# Designing a minibinder against a Lactobacillus iners FeS cluster biogenesis protein

The chemical problem at this site is that greasy and polar groups sit side by side. Loops offer backbone groups, small hydroxyls and an isoleucine, with acidic side chains and a tyrosine nearby. A binder has to cover the nonpolar surface without stranding polar groups that would otherwise pair with water.

The target is an FeS cluster biogenesis domain-containing protein from Lactobacillus iners: MLIKKIISLNIKTAAADLLQNKIFDNAVIILALNDGSNKYSTVGGTCTIGANFQLVILSKYDSQYDIEIDNNMNIPMYTSQDELQYLTKGLTLGAKAGVLFLSSDEGIIDSAVSINNKTCHTN

The starting design is an 88-residue helical minibinder: GPTFEMSEEIYENYVSLVKKQIKDKEMKKIVIEFLEKSRSISSLDELNSILDKYLERAPGNFELKLILLQFHRLIKYLAKQFWKEVSQ

Predicted complex (target, then binder):
């Protein structure tokens, strides 16, 4: 029997409001680094010192991201082993001036988290 | 397996980012030392060992911890691509 690590994310009201317009039936969210090191990165490398994260919205589960993130919006949400080093206790997703930020009990992890919708290629 | 060596161009680009964007002198020094120690690695275990040593120098400094983790992952990605290509 495999024991999956489960981490918890507290999504603050302002962040939830920003996410609600992006979530559709059967959506899956991936919390992933956006630094050129994985297939969802929108950049080819780093231009900024510090962790860069994104929320990737998918229409189906990606088995490369098999660590479950329990959350108060009950959205299917996952991450991978690569992200765990950043995701310390008390993980919180907030928003300020329309920009998502990710923090934990230790401090701010990323002050500008982007949303990346991979469910449609028509744009 | 073969040793991964970071190109001078990549190393200088990373050092330039550190010098431009890290204001604290001690943090800047620590990150550049990590980059130098990580320029030539023979395995991911070696890279992880180097990271562990430098994380010990960051007690209570979450910002420094995140920066070291960032460069560790970037270097790991480059090394994995190198070893993948050499094995072909």
């Amino acid at each position: 029997m495999l024991i999956k690590k489960i981490i918890s994310l507290n999504i603050k009201t302002a962040a939830a409001d920003l996410l609600q317009n992006k979530i559709f039936d059967n959506a899956v969210i991936i919390l992933a680094l956006n630094d050129g090191s994985n297939k969802y990165s929108t950049v080819g490398g780093t231009c900024t010192i510090g962790a860069n994260f994104q929320l990737v919205i998918l229409s189906k589960y990606d088995s490369q991201y098999d660590i479950e993130i329990d959350n108060n919006m009950n959205i299917p949400m996952y991450t991978s082993q690569d992200e765990l080093q950043y995701l310390t206790k008390g993980l919180t997703l907030g928003a300020k001036a329309g920009v998502l930020f990710l923090s934990s009990d230790e401090g701010i992890i990323d002050s500008a988290v982007s949303i990346n919708n991979k469910t449609c290629h028509t744009n | 397996g073969p040793t991964f060596e970071m190109s001078e161009e990549i190393y200088e680009n990373y050092v330039s980012l550190v010098k431009k964007q890290i204001k604290d002198k001690e943090m800047k020094k620590i990150v550049i030392e990590f980059l130098e120690k990580s320029r030539s690695i023979s395995s991911l275990d070696e890279l992880n060992s180097i990271l562990d040593k430098y994380l010990e120098r960051a007690p209570g400094n979450f910002e420094l911890k995140l920066i070291l983790l960032q460069f560790h992952r970037l270097i790991k990605y480059l090394a994995k691509q190198f070893w993948k290509e050499v094995s072909q």

It meets the target with helices 1 and 4. Every structure and binding outcome here is computed, not measured. Each variant is built on the best design so far and compared with it.

## 1. L74S

The predicted consequence of L74S is preserved binding. Leu74, on binder helix 4, packs against target Thr46, and serine hydrogen-bonds to it instead. Binder Gln21 and Gln70 each lose a hydrogen bond, so gains and losses may cancel. The mutation is not kept.

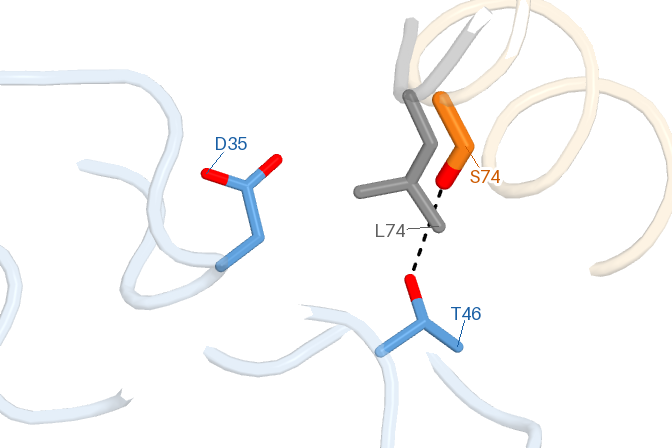
L74S near target Asp35 and Thr46, with the old side chain gray, the new one orange and target residues blue. The close-ups each come from a single predicted structure, whose polar contacts are dashed; the text goes by what most predictions agree on, which may be fewer bonds.

## 2. Q21N and Q70Y

It seems that Q21N with Q70Y is inconsequential for predicted binding. On binder helix 1, Asn21 still touches target Ile49 but drops glutamine's hydrogen bonds to the loop backbone. On helix 4, Tyr70 also gives up backbone bonds, while keeping the bond to target Thr46 and packing against it. Ring packing might compensate, but the two effects cannot be separated. Neither mutation is kept.

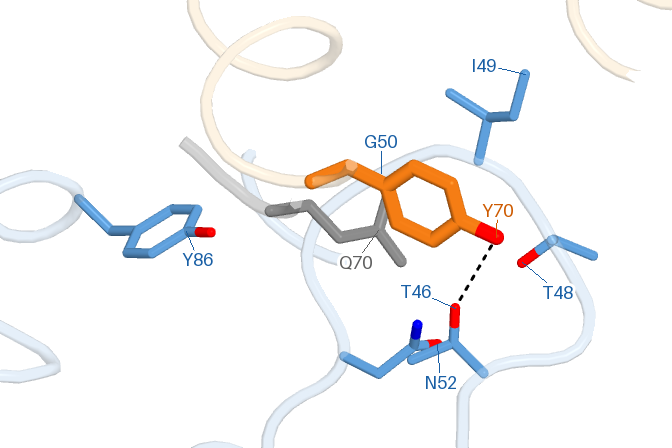
Q70Y with target Thr46, Thr48, Ile49, Gly50 and Tyr86.

## 3. Q21L

Put simply, Q21L is expected to make this binder stick less tightly. Gln21 hydrogen-bonds to the backbone of target Cys47 and Ile49, whereas leucine yields no reliable pose. Since the previous variant tolerates losing those bonds, the trouble may be a branched, nonpolar group against polar backbone. Gln21 stays.

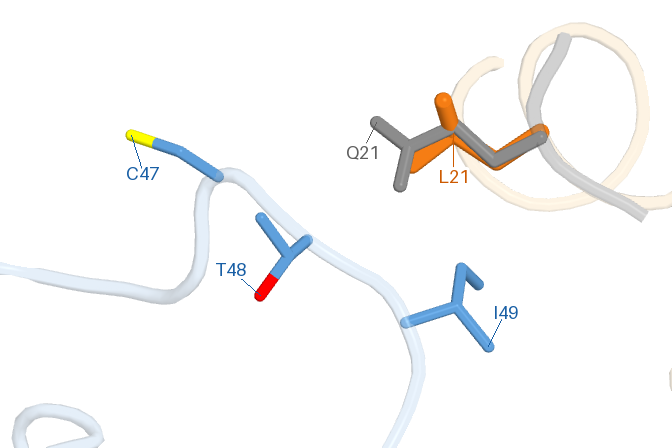
Q21L beside target Cys47, Thr48 and Ile49.

## 4. L66K

L66K weakens predicted binding. Leu66, on binder helix 4, rests against target Tyr86 and Ile109, and with lysine the complex cannot be placed with confidence. The likely cost is taking a charge out of water and into a hydrophobic patch. Leu66 stays.

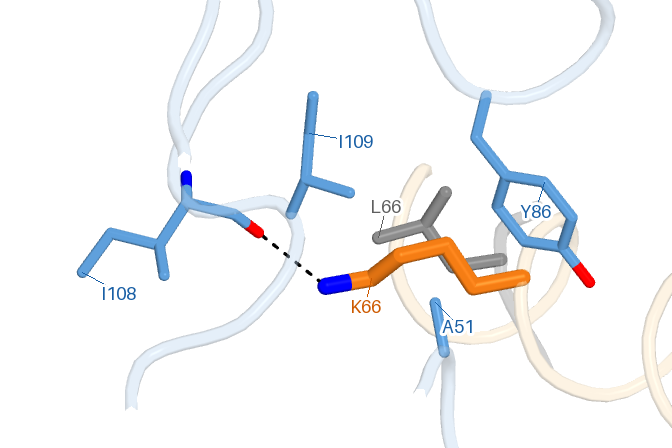
L66K among target Ala51, Tyr86, Ile108 and Ile109.

## 5. R73N

R73N appears favorable to binding in the model. Arg73, on binder helix 4, packs on target Leu33, forms a salt bridge with Asp35 and hydrogen-bonds to Ser37. Asparagine keeps only the Ser37 bond, so the contacts don't explain the gain. Perhaps a short amide costs less to immobilize and desolvate than arginine. R73N is carried forward.

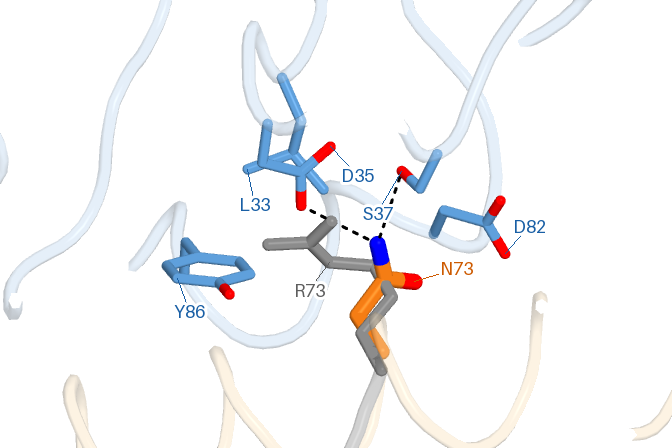
R73N with target Leu33, Asp35 and Ser37.

## 6. L74E

With L74E, the binder is predicted to hold on much as before. Leu74 now lies against target Asp35 and Thr46. Glutamate adds a hydrogen bond to Thr46 but brings its negative charge close to Asp35, and binder Gln21 and Gln70 each lose a bond. These effects plausibly offset one another, and Leu74 stays.

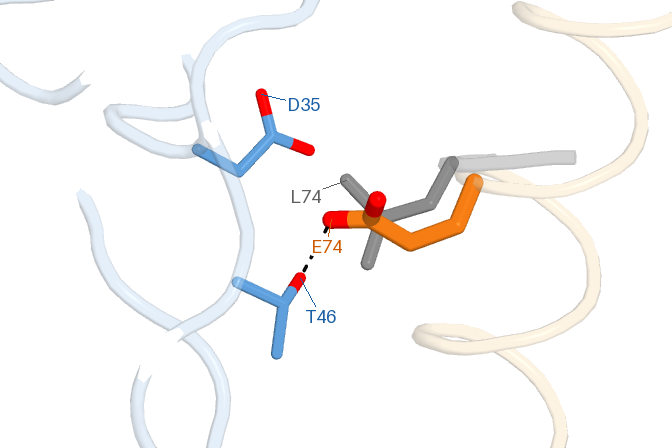
L74E next to target Asp35 and Thr46.

## 7. F62H

The computed result of F62H is essentially unchanged binding. Phe62, on binder helix 4, covers target Glu106, Gly107 and Ile109. Histidine gives up the Ile109 contact and hydrogen-bonds to the backbone of Ile108. Either ring seems to suit this partly polar surface, and the mutation is not kept.

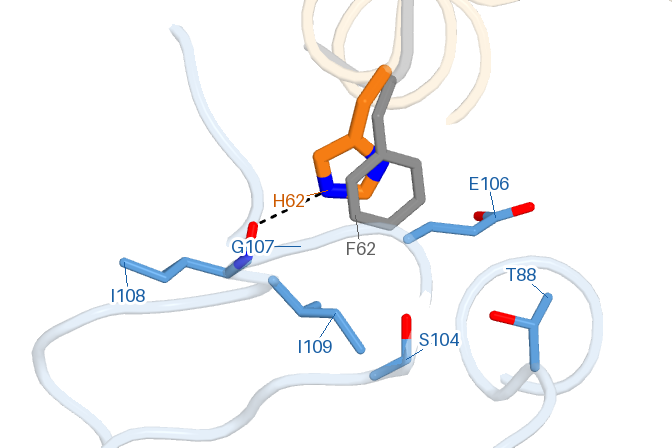
F62H with target Glu106, Gly107, Ile108 and Ile109.

## 8. Q70H

It seems that Q70H favors predicted binding. Gln70 hydrogen-bonds to target Thr46 and the backbone of Thr48 and Gly50. Histidine bonds to the backbone of Gly45 and Gly50 instead, and packs on Gly45 as well as Ile49 and Gly50. Glycine leaves its backbone accessible, which probably suits a compact, polar ring. Q70H joins the best design so far.

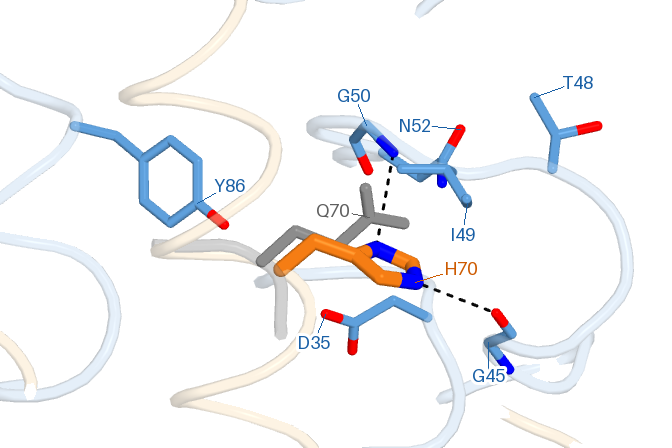
Q70H with target Gly45, Thr48, Ile49, Gly50 and Tyr86.

## 9. N13E

Put simply, N13E leaves the modelled grip about where it was. On binder helix 1, asparagine and glutamate alike only graze target Thr46, so the new charge has little to act on. This variant is set aside.

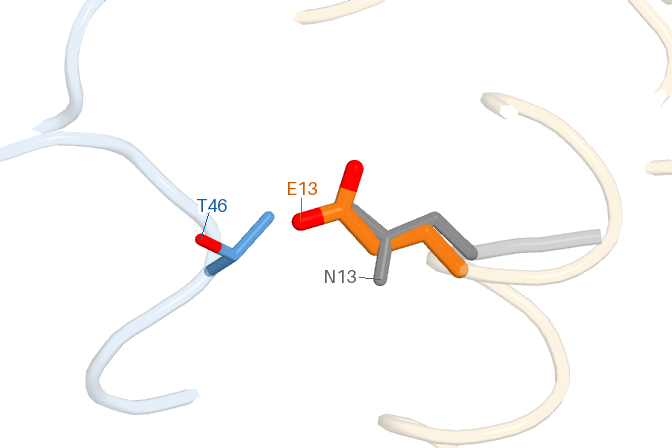
N13E near target Thr46.

## 10. L69I

The predicted consequence of L69I is weaker binding. Both side chains pack from binder helix 4 onto target Gln85 and Tyr86. Binder His72 gains a hydrogen bond to Gln85, while Asn73 loses one to Tyr86. That swap is no clear explanation, though isoleucine's branching near the backbone may fit the helix less well. Leu69 stays.

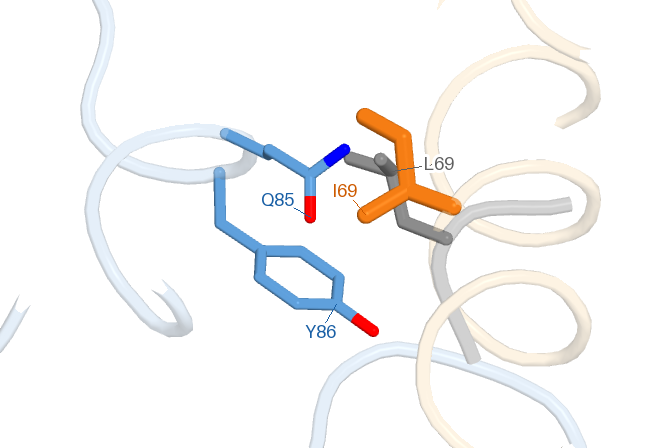
L69I against target Gln85 and Tyr86.

## 11. L66G

L66G looks strongly unfavorable to binding in the model. Leu66 packs on target Tyr86, and glycine gives no trustworthy pose. Removing the side chain presumably empties a hydrophobic contact and may also loosen the helix. The mutation is dropped.

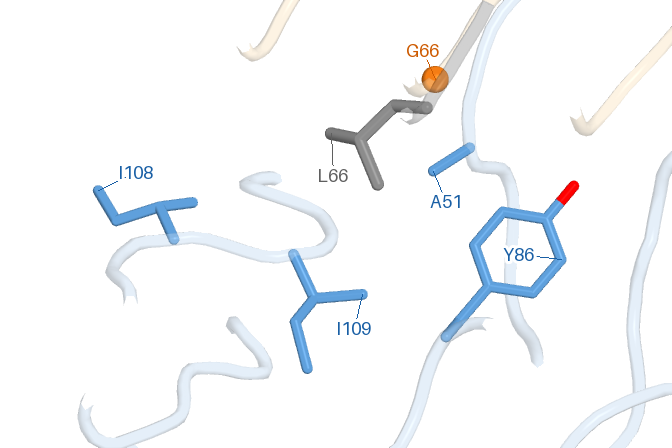
L66G with target Ala51, Tyr86, Ile108 and Ile109.

## 12. L66S

L66S is expected to make the binder stick far less tightly. Again no dependable pose emerges, and a small hydroxyl is a poor substitute for leucine against target Tyr86. Lysine, glycine and serine together suggest that this position needs nonpolar bulk, so Leu66 remains.

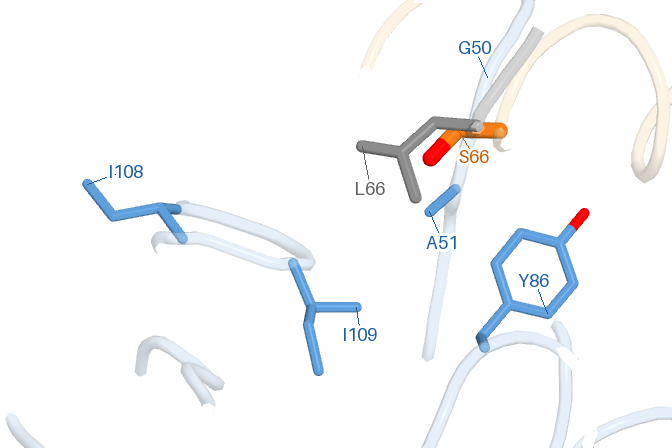
L66S with target Gly50, Ala51, Tyr86 and Ile109.

## 13. N13E and Y77H

Together, N13E and Y77H strengthen predicted binding. Binder Glu13 now packs on target Thr46. On helix 4, His77 keeps tyrosine's contact with target Ser37 and adds a hydrogen bond to its backbone, while binder Leu66 regains contact with Ile109. N13E alone made no real difference on this same design, which points to Y77H or to the pairing. Both are carried forward.

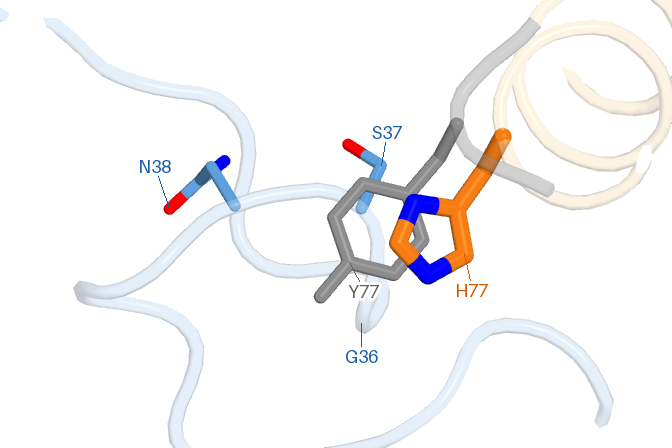
Y77H beside target Gly36, Ser37 and Asn38.

## 14. L17A

It seems that L17A is strongly favorable to predicted binding. On binder helix 1, alanine touches target Thr46 and Ile49 just as leucine does, but the surroundings change. Binder Glu13 now hydrogen-bonds to Thr46, Gln21 moves a backbone bond from Cys47 to Thr46, and Asn73 bonds to target Asp35. Despite a few lost contacts, the smaller side chain probably lets the helix settle better against the loop. L17A is kept.

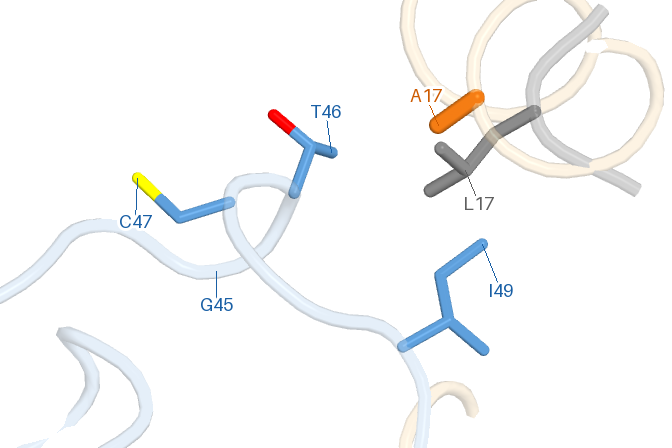
L17A with target Gly45, Thr46, Cys47 and Ile49.

## 15. L74F

Put simply, L74F loosens the modelled grip a great deal. Leu74 now packs on target Asp35 and Gly45. Phenylalanine spreads onto Gly36 and Ser37 as well, while binder His77 loses its packing on target Asp82. The ring may crowd a space that accepted smaller side chains in earlier designs, so touching more is not necessarily fitting better. Leu74 stays.

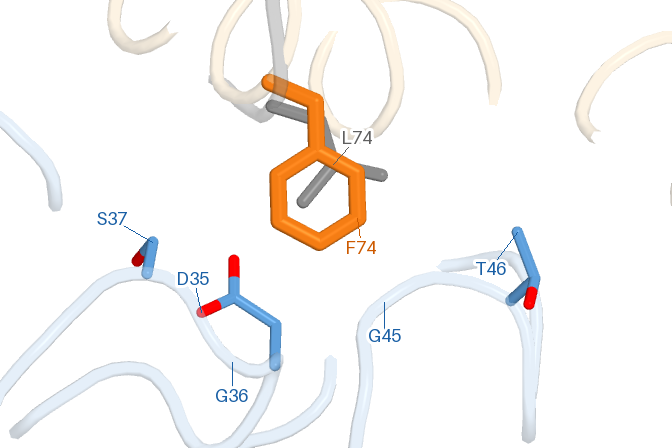
L74F with target Asp35, Gly36, Ser37 and Gly45.

## 16. H77A

The computed consequence of H77A is much weaker binding. His77 by now packs on target Ser37 and Asp82 and hydrogen-bonds to Asp82. Alanine reaches only Ser37, and binder Asn73 loses its bonds to target Asp35 and Ser37. The histidine seems to support a wider polar network, and it is retained.

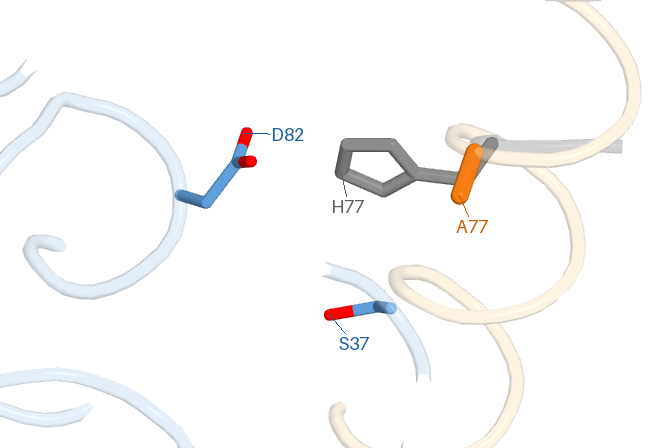
H77A with target Ser37 and Asp82.

## 17. Y14S

Y14S appears highly unfavorable to predicted binding. Tyr14, on binder helix 1, packs on target Thr46, which serine scarcely reaches. Binder Ala17 and Gln21 lose their Thr46 contacts too, and new contacts elsewhere evidently do not compensate. The ring may help position this helix against the loop. Tyr14 stays.

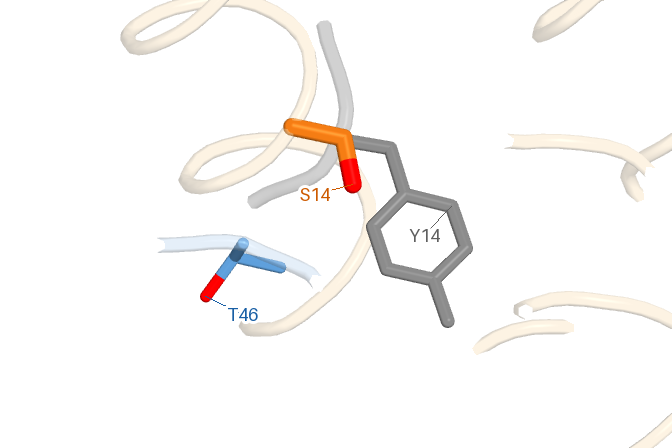
Y14S near target Thr46.

## 18. L51I and L69M

L51I with L69M is expected to make the binder hold less tightly. Position 51, on binder helix 3, only brushes target Gln85 with either side chain, and Met69 packs on Gln85 and Tyr86 as leucine does. Binder His72 and His77 even gain hydrogen bonds. The contacts don't explain the decline, and neither mutation can be singled out. Both are dropped.

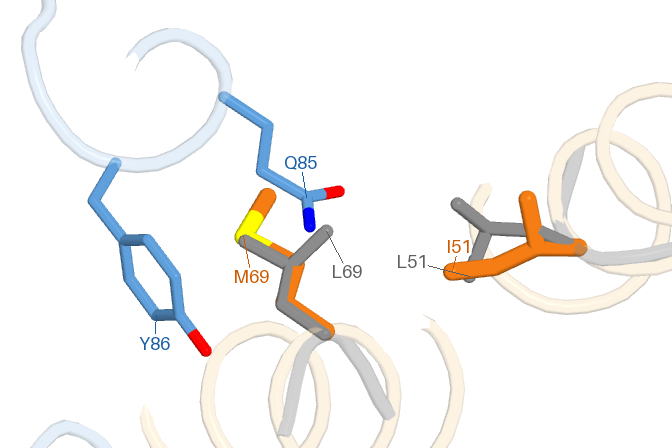
L69M and L51I with target Gln85 and Tyr86.

## 19. L69M and L74A

The predicted result of L69M with L74A is greatly weakened binding. Binder Met69 keeps its partners, but Ala74 loses leucine's hold on target Asp35 and Gly45. Binder Asn73 trades its bonds to Asp35 and Ser37 for one to Gln85, and His77 stops packing on target Asp82. The larger drop than in the previous variant hints at a cost from L74A, though it is not tested alone. Neither is kept.

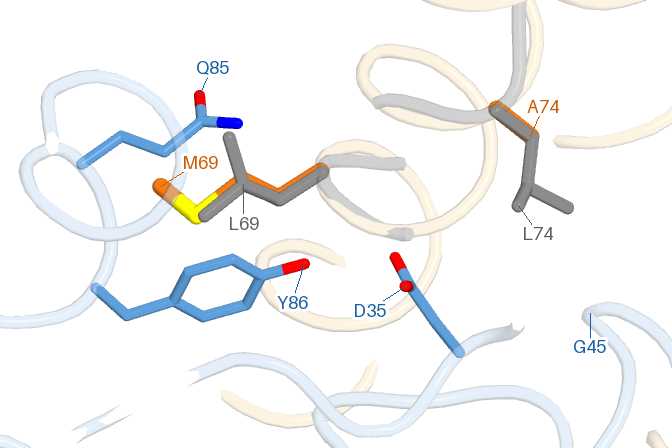
L69M and L74A with target Asp35, Gly45, Gln85 and Tyr86.

## The best design and what this target wants

The best design overall is variant 14, carrying N13E, L17A, Q70H, R73N and Y77H: GPTFEMSEEIYEEYVSAVKKQIKDKEMKKIVIEFLEKSRSISSLDELNSILDKYLERAPGNFELKLILLHFHNLIKHLAKQFWKEVSQ

Its interface is modelled with confidence, and its predicted binding is far better than that of the start.

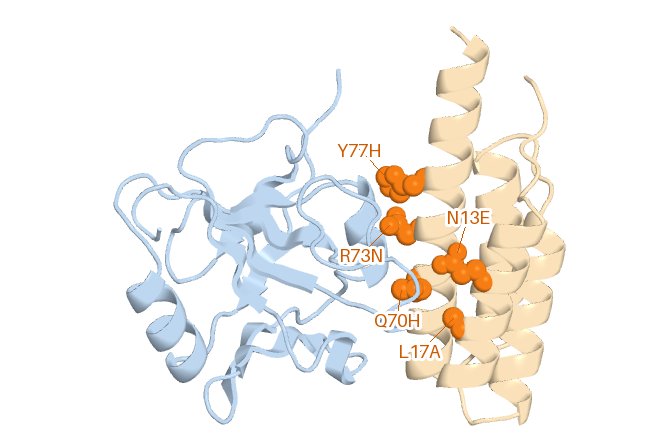
The whole final complex, with the target pale blue, the binder pale orange and side chains that differ from the start as orange spheres.

The predictions favor a hydrophobic center on binder helix 4, with Leu66 against target Ala51, Tyr86 and Ile109, and Leu69 against Gln85 and Tyr86. Binder Ile67 and Phe71 cover target Ile49, while Lys65 and Lys76 pair with target Glu106 and Asp82, although none of these binder positions is varied here.

Against the target's polar surface, they favor compact hydrogen-bonding side chains: His70 for the backbone of Gly45 and Gly50, Asn73 for Asp35 and Ser37, and His77 for Asp82. On helix 1, the loop around target Thr46 is best met by a large Tyr14, a small Ala17 and a polar Gln21. Binder Glu13 also bonds there, with no demonstrated benefit of its own.

Binder position 62 accepts either ring tried, while position 74 tolerates serine or glutamate early on but does best with leucine in the later design. The predictions argue against charged or tiny residues at 66, isoleucine at 69, leucine at 21, a bulky ring at 74, and trimming Tyr14 or His77.